The target is a type II toxin-antitoxin system HicB family antitoxin from Cytophagales, or possibly one domain of it.

Target sequence: MKQATYRVLLRKEPEGVYTAIVPSIPGCVTWGETIEEAIAMAREAAEGCLEVYAEKGIPIDDDSETFEYSINLPVAPLTDQAA

Starting minibinder sequence: GPRVLYIPFAREAKRGNHGPRLRAYALVEKKNGLFIVTYDLKTKRIEEIEFLGEEEPSEEEIREVERSVREALREILKEADPDRPPKNVRIRPR

The two are predicted to dock like this:
């Protein structure tokens, strides 16, 4: 069986839980009480969603050709001081 | 009829003065296609319905899908904390 690679994006929420998103799989969003749980839930959600897509014959590309890069940008303050 | 197969739930950051956004992304099978139904757990509104299939669904088919999603979520969320929904729910056929 061929291996497929999917990115998991995690966000720490103010209430101390974590939201997890698998961007390449539509509808694949979950959460956990800890980082470790959110990762485990993301794996489970990806597997569940992919099973559904495969059963319905819907192609889903993985992240083997996805590249990730972060950029730093200056942003205006919330109270806009337009010139 | 339509069958709800799998539901990931999202719990996302607050936006402004609102509480967290709590959503279900129900994957619903309907003959010859799949629906992704986005449901807001706090407002109890269906925010989006995406269909992945060959033929455009009729209004009647859409209403059936909405009903099936609401019924499935009612049972799943009956005893759940509304601010901490389940993470992922698999609904198996018989």
């Amino acid at each position: 069986m061929k291996q497929a690679t999917y990115r998991v994006l995690l966000r720490k929420e103010p209430e101390g839980v974590y939201t997890a998103i698998v961007p390449s799989i539509p509808g694949c969003v979950t959460w956990g009480e800890t980082i470790e749980e959110a990762i485990a839930m993301a794996r489970e959600a990806a597997e569940g969603c992919l099973e559904v897509y495969a059963e319905k014959g819907i192609p889903i590309d993985d992240d083997s050709e996805t590249f990730e890069y972060s950029i730093n940008l200056p942003v205006a303050p919330l109270t806009d001081q337009a010139a | 009829g339509p069958r709800v197969l799998y539901i990931p739930f999202a719990r996302e950051a607050k936006r402004g003065n609102h509480g967290p956004r709590l959503r279900a992304y129900a994957l619903v099978e309907k003959k010859n296609g799949l629906f992704i139904v986005t449901y807001d757990l706090k407002t109890k509104r269906i925010e989006e319905i995406e269909f992945l299939g060959e033929e455009e669904p009729s209004e009647e088919e859409i209403r059936e899908v909405e009903r099936s999603v609401r019924e499935a979520l009612r049972e799943i969320l009956k005893e759940a904390d509304p601010d901490r929904p389940p993470k992922n729910v698999r609904i198996r056929p018989r």

All structures and changes in binding described here come from computation, not experiment.

The first trial, L52V, shortens a leucine in the binder's fourth strand that rests against target Tyr53 and Ile58. The mutation is predicted to diminish binding. The variant cannot be placed on the target with confidence, so any explanation is tentative, but valine may be too short to reach this hydrophobic pair. Leu52 stays.

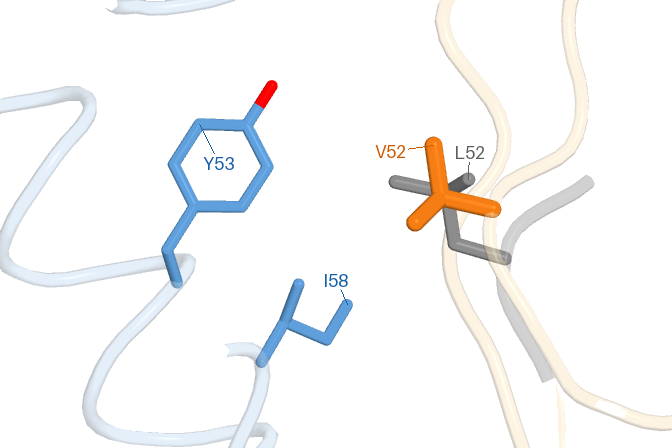
L52V beside target Tyr53 and Ile58, with the old side chain in gray, the new one in orange and target residues in blue. The close-ups each come from a single predicted structure, whose polar contacts are dashed; the text goes by what most predictions agree on, which may be fewer bonds.

L34I alters a third-strand leucine that lies against target Val52, Tyr53 and Ile58. Predicted affinity is higher, and this variant becomes the parent sequence. Ile34 keeps those partners and adds target Lys56, while binder Leu27 picks up Tyr53 and binder Leu52 reaches Pro26. Moving the branch closer to the backbone probably lets the whole hydrophobic cluster fit more snugly.

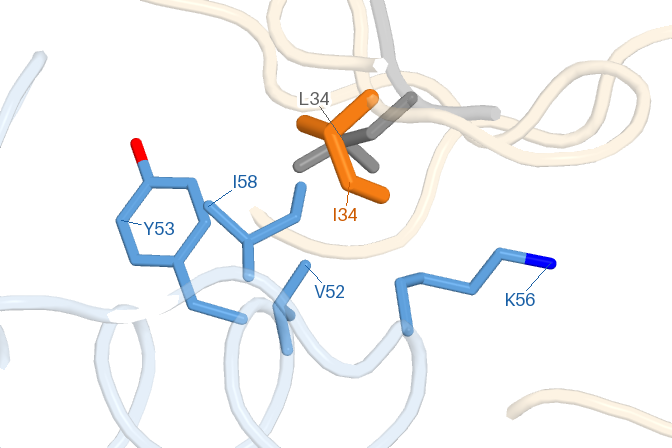
L34I with target Val52, Tyr53, Lys56 and Ile58.

P8F replaces a first-strand proline that only grazes target Gly27, Val29 and Cys49. The variant outperforms the parent sequence in silico and takes its place, now carrying L34I+P8F. Phe8 settles against target Ala45 and Cys49, apparently filling space that proline left open. Binder Tyr6 gives up those two residues and its hydrogen bond to the Glu44 backbone, shifting to Val52. Binder Ile36 and Arg92 also gain contacts with target Gly27 and Val52, respectively.

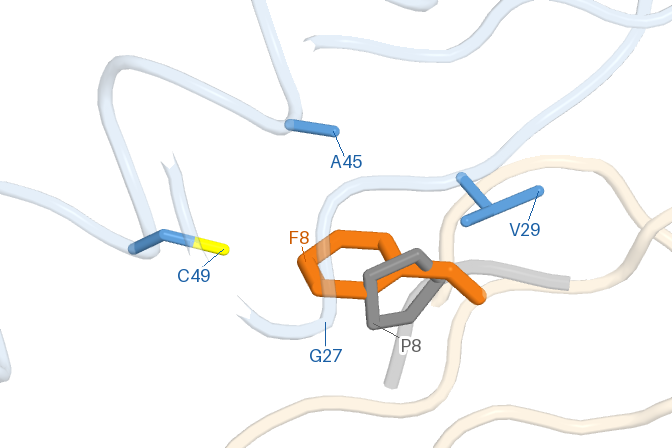
P8F with target Gly27, Val29, Ala45 and Cys49.

In the first strand, binder Ala13 forms a backbone hydrogen bond with target Glu13 and touches Pro14. Changing it with A13T is predicted to be neutral. Threonine preserves both interactions and adds another hydrogen bond to Glu13, which may do little more than replace one with water. The parent sequence is unchanged.

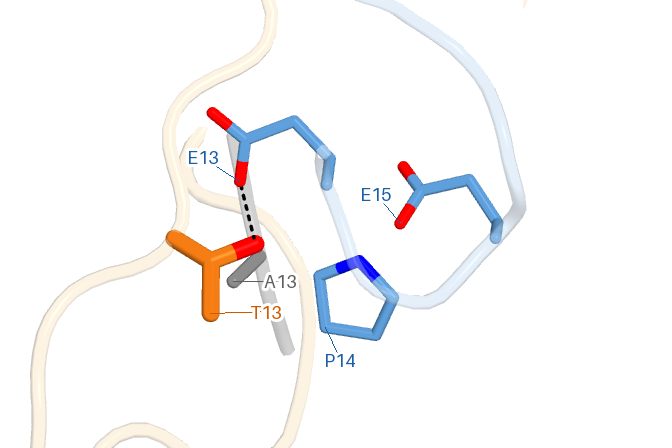
A13T with target Glu13, Pro14 and Glu15.

K87A truncates a loop lysine that lies along target Trp31, Gly32, Glu37 and Met41 and forms a salt bridge with Glu37. Predicted affinity is much lower. Ala87 makes no stable contact, and neighboring binder Asn88 loses its hydrogen bonds to Glu44 and the Met41 backbone. Lysine seems to supply both a long nonpolar stem and a complementary charge while steadying the next residue, so it is retained.

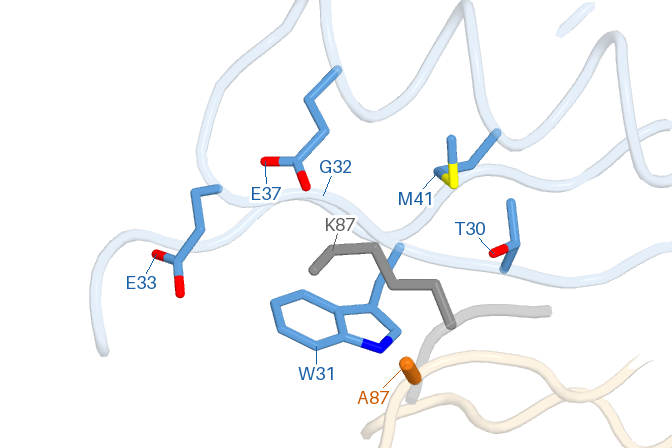
K87A with target Trp31, Gly32, Glu37 and Met41.

F8V puts a smaller, branched side chain in place of the phenylalanine that contacts target Ala45 and Cys49. It underperforms in silico by a wide margin. Val8 touches target Val29, Thr30 and Ala45 but misses Cys49. Further away, binder Pro86 and Lys87 lose their hold on Trp31, and binder Leu52 leaves Ile58. Hydrophobicity alone appears insufficient here, and the ring's bulk may help seat the whole binder.

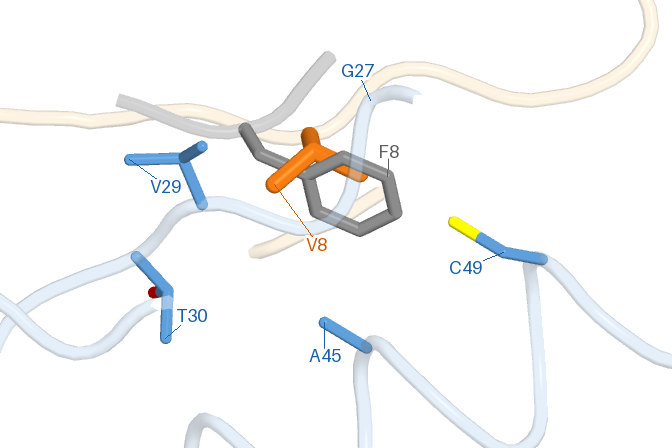
F8V with target Val29, Thr30, Ala45 and Cys49.

Binder Asn88, in the fifth strand, hydrogen-bonds to target Thr30, Glu44 and the backbone of Met41. The N88R mutation is predicted to be strongly deleterious. Arginine lies against Glu44 and forms a salt bridge with it, but the original hydrogen bonds disappear, as does the backbone bond from binder Pro86 to target Trp31. The site probably needs a compact polar group, with charge a poor substitute for that fit.

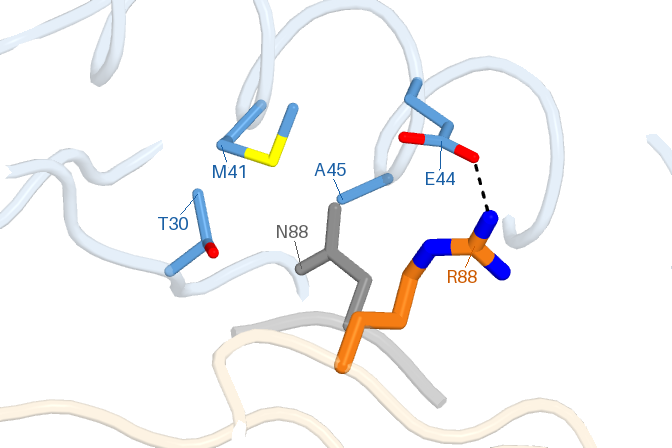
N88R with target Thr30, Met41, Glu44 and Ala45.

F8N exchanges the ring that sits on target Ala45 and Cys49 for a small amide. This is predicted to diminish binding sharply. Asn8 hydrogen-bonds to the backbone of target Gly27 and abandons both nonpolar contacts, while binder Tyr6 moves back toward Glu44 and Ala45. Together with proline and valine, this result suggests that the position needs a large hydrophobic side chain. Phe8 is kept.

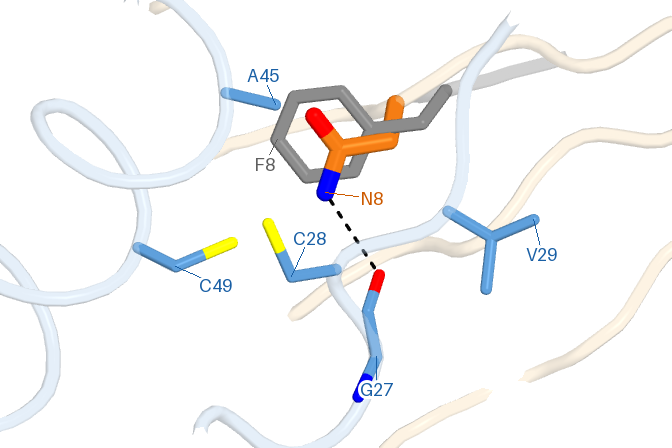
F8N with target Gly27, Val29, Ala45 and Cys49.

K14E reverses the charge of a first-strand residue that has no lasting contact with the target. Predicted affinity is essentially unchanged. Glu14 also makes no lasting contact, which likely explains why the sign of the charge matters so little. The mutation is not carried forward.

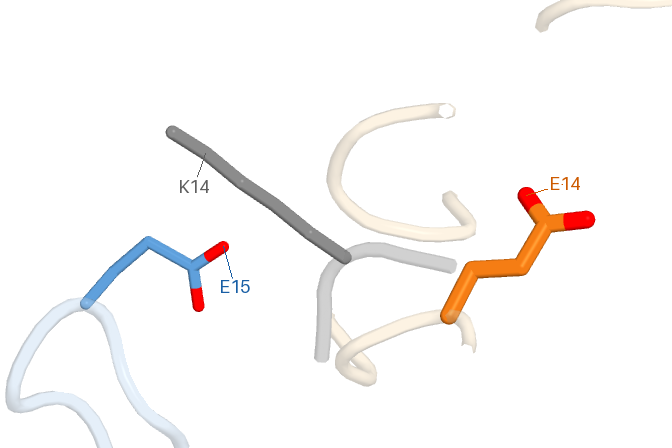
K14E near target Glu15.

Y25P removes a second-strand tyrosine that leans on target Val29. The variant performs on a par with the parent sequence in silico and is not adopted. Pro25 still touches Val29 and also meets target Gly27. Although proline often disturbs strands, a modest nonpolar contact seems to suffice at this position.

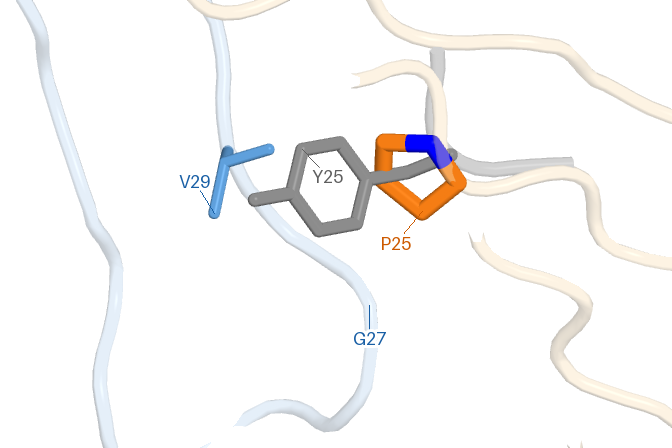
Y25P with target Gly27 and Val29.

A13K introduces a long, positive side chain where alanine touches target Pro14 and bonds through its backbone to Glu13. The change is predicted to be neutral. Lys13 loses both interactions and only brushes target Arg11. Since neither adding contacts with threonine nor losing them with lysine has a clear effect, this position probably contributes little. Ala13 remains.

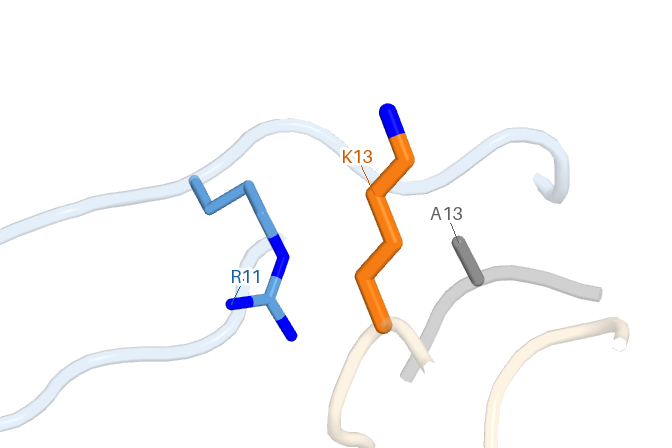
A13K near target Arg11, with the old binder superimposed on the new pose.

Binder Arg92, in the C-terminal loop, forms salt bridges with target Glu51 and Glu55 and rests on Val52. R92Y is predicted to be deleterious. Tyrosine finds no stable partner, and binder Arg11 also loses contact with target Trp31. An uncharged ring presumably cannot replace a flexible cation beside two glutamates on the target helix, and Arg92 is retained.

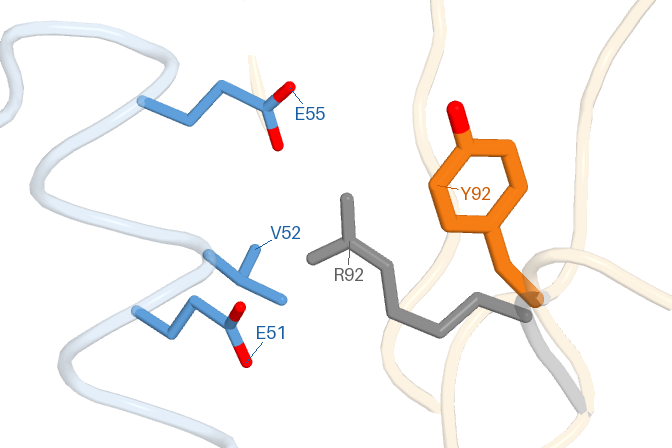
R92Y with target Glu51, Val52 and Glu55.

E12L makes a hydrophobic residue of a first-strand glutamate that only skims target Glu13 and Thr19. Predicted affinity stays about the same. Leu12 is just as loosely associated with both, suggesting that neither side chain engages enough surface for its chemistry to matter. The parent sequence keeps Glu12.

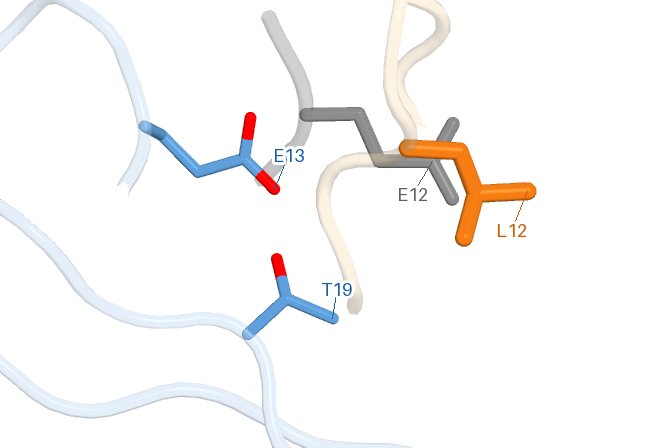
E12L with target Glu13 and Thr19.

P86F replaces a loop proline whose backbone hydrogen-bonds to target Trp31. The variant substantially underperforms in silico. Phe86 preserves that bond and adds packing against Trp31, but binder Lys87 loses its packing on Gly32 and Glu37. Proline's rigidity may hold the loop in a shape that positions the lysine, a role that an extra aromatic contact does not make up for. Pro86 stays.

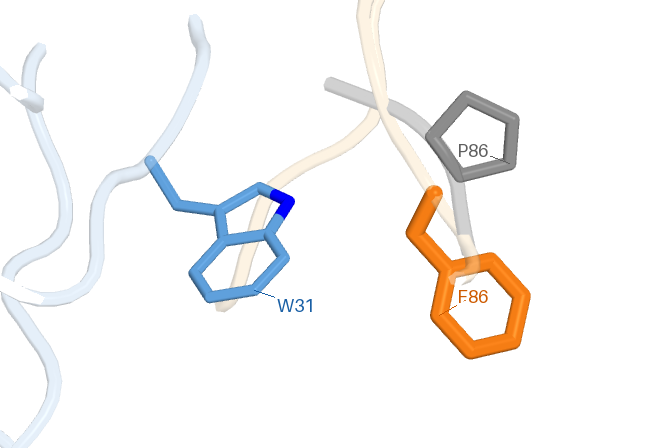
P86F with target Trp31.

R90F takes away a fifth-strand arginine that forms a salt bridge with target Glu51. The mutation is predicted to be neutral and is not kept. Phe90 lies against target Glu44, and binder Arg94 gains a salt bridge with Glu47, while binder Arg92 loses Glu51 and Val52. These gains and losses may roughly cancel, and Arg92 still pairs with target Glu55.

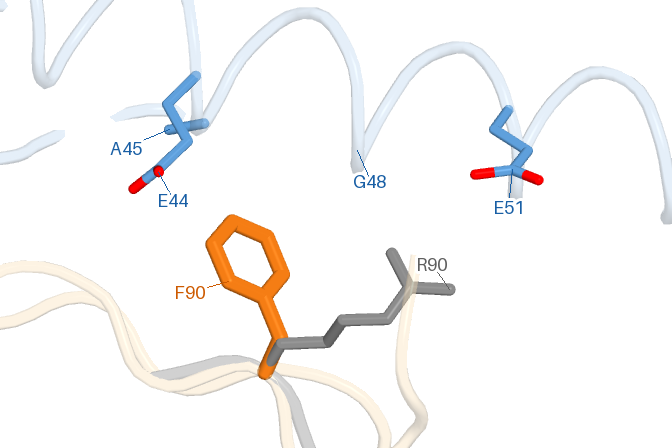
R90F with target Glu44, Ala45, Gly48 and Glu51.

I34L restores the original leucine where isoleucine contacts target Val52, Tyr53, Lys56 and Ile58. Predicted affinity is lower. Leu34 no longer reaches Lys56, and binder Leu27, Lys31 and Leu52 lose their interactions with Tyr53, Lys56 and Pro26, respectively. The preference for isoleucine thus holds with Phe8 present, supporting the idea that its shape organizes the surrounding contacts. Ile34 is kept.

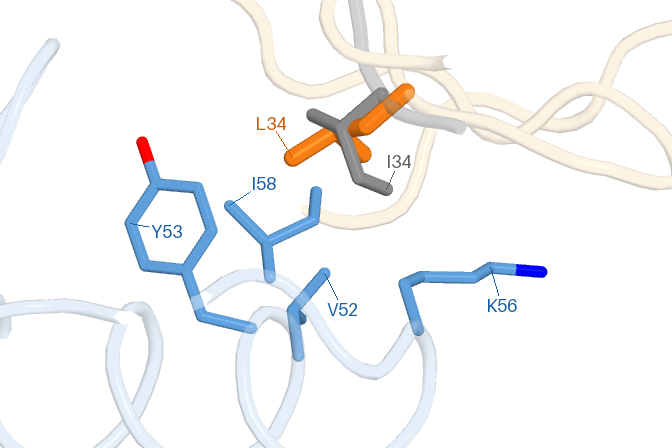
I34L with target Val52, Tyr53, Lys56 and Ile58.

P85I changes a loop proline that makes only glancing contact with target Trp31. The variant matches the parent sequence in silico and is not adopted. Ile85 is equally peripheral, and the loss of the salt bridge between binder Arg84 and target Glu33 has no evident cost. This part of the loop seems more tolerant than positions 86 to 88.

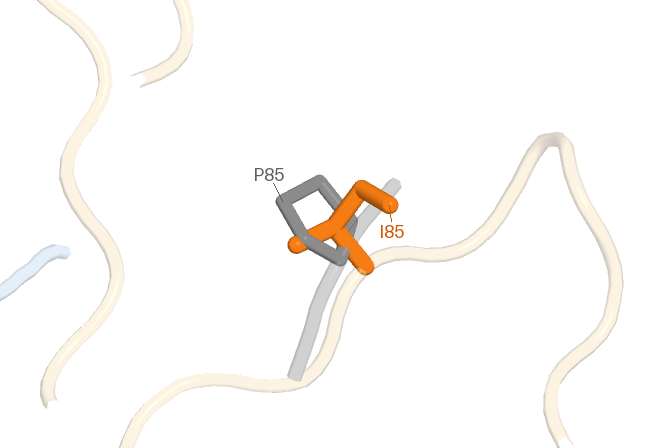
P85I, with no target residue close enough to be drawn.

The best design overall is L34I+P8F, whose predicted affinity is much higher than that of the starting minibinder and whose interface is modelled with confidence.

Final sequence: GPRVLYIFFAREAKRGNHGPRLRAYALVEKKNGIFIVTYDLKTKRIEEIEFLGEEEPSEEEIREVERSVREALREILKEADPDRPPKNVRIRPR

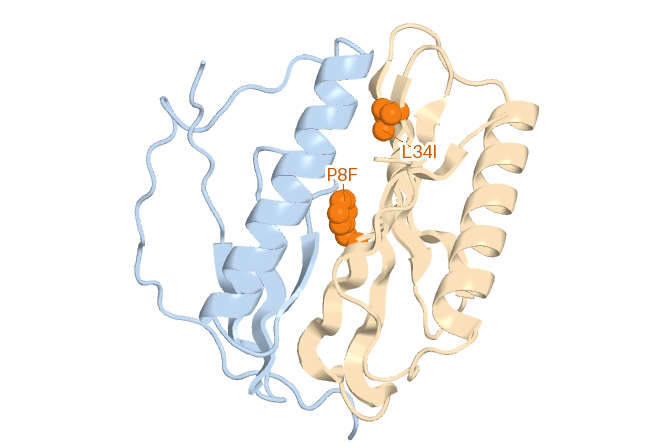
The final complex, with the target in pale blue, the binder in pale orange and the side chains that differ from the start as orange spheres.

The predictions favor a binder that fits the target's helical surface closely with hydrophobic side chains. Binder position 8 calls for a large nonpolar residue, here phenylalanine, against target Ala45 and Cys49. Isoleucine is preferred to leucine at position 34, among target Val52, Tyr53, Lys56 and Ile58, and leucine to valine at position 52, beside Pro26, Tyr53 and Ile58.

The predictions also favor a specific arrangement near the binder's C-terminus: Pro86 bonding through its backbone to target Trp31, Lys87 lying along Trp31 and Met41 and pairing with Glu37, a compact Asn88 hydrogen-bonding to Thr30, Met41 and Glu44, and a positive Arg92 facing Glu51 and Glu55. Binder positions 12, 13, 14, 25, 85 and 90 tolerate the mutations tried but gain nothing from them. The changes to avoid, by these predictions, are shrinking the side chains at 8, 52 or 87, adding bulk at 86 or 88, and removing the charge at 92, since a new local contact does not necessarily repay the disruption of its neighbors.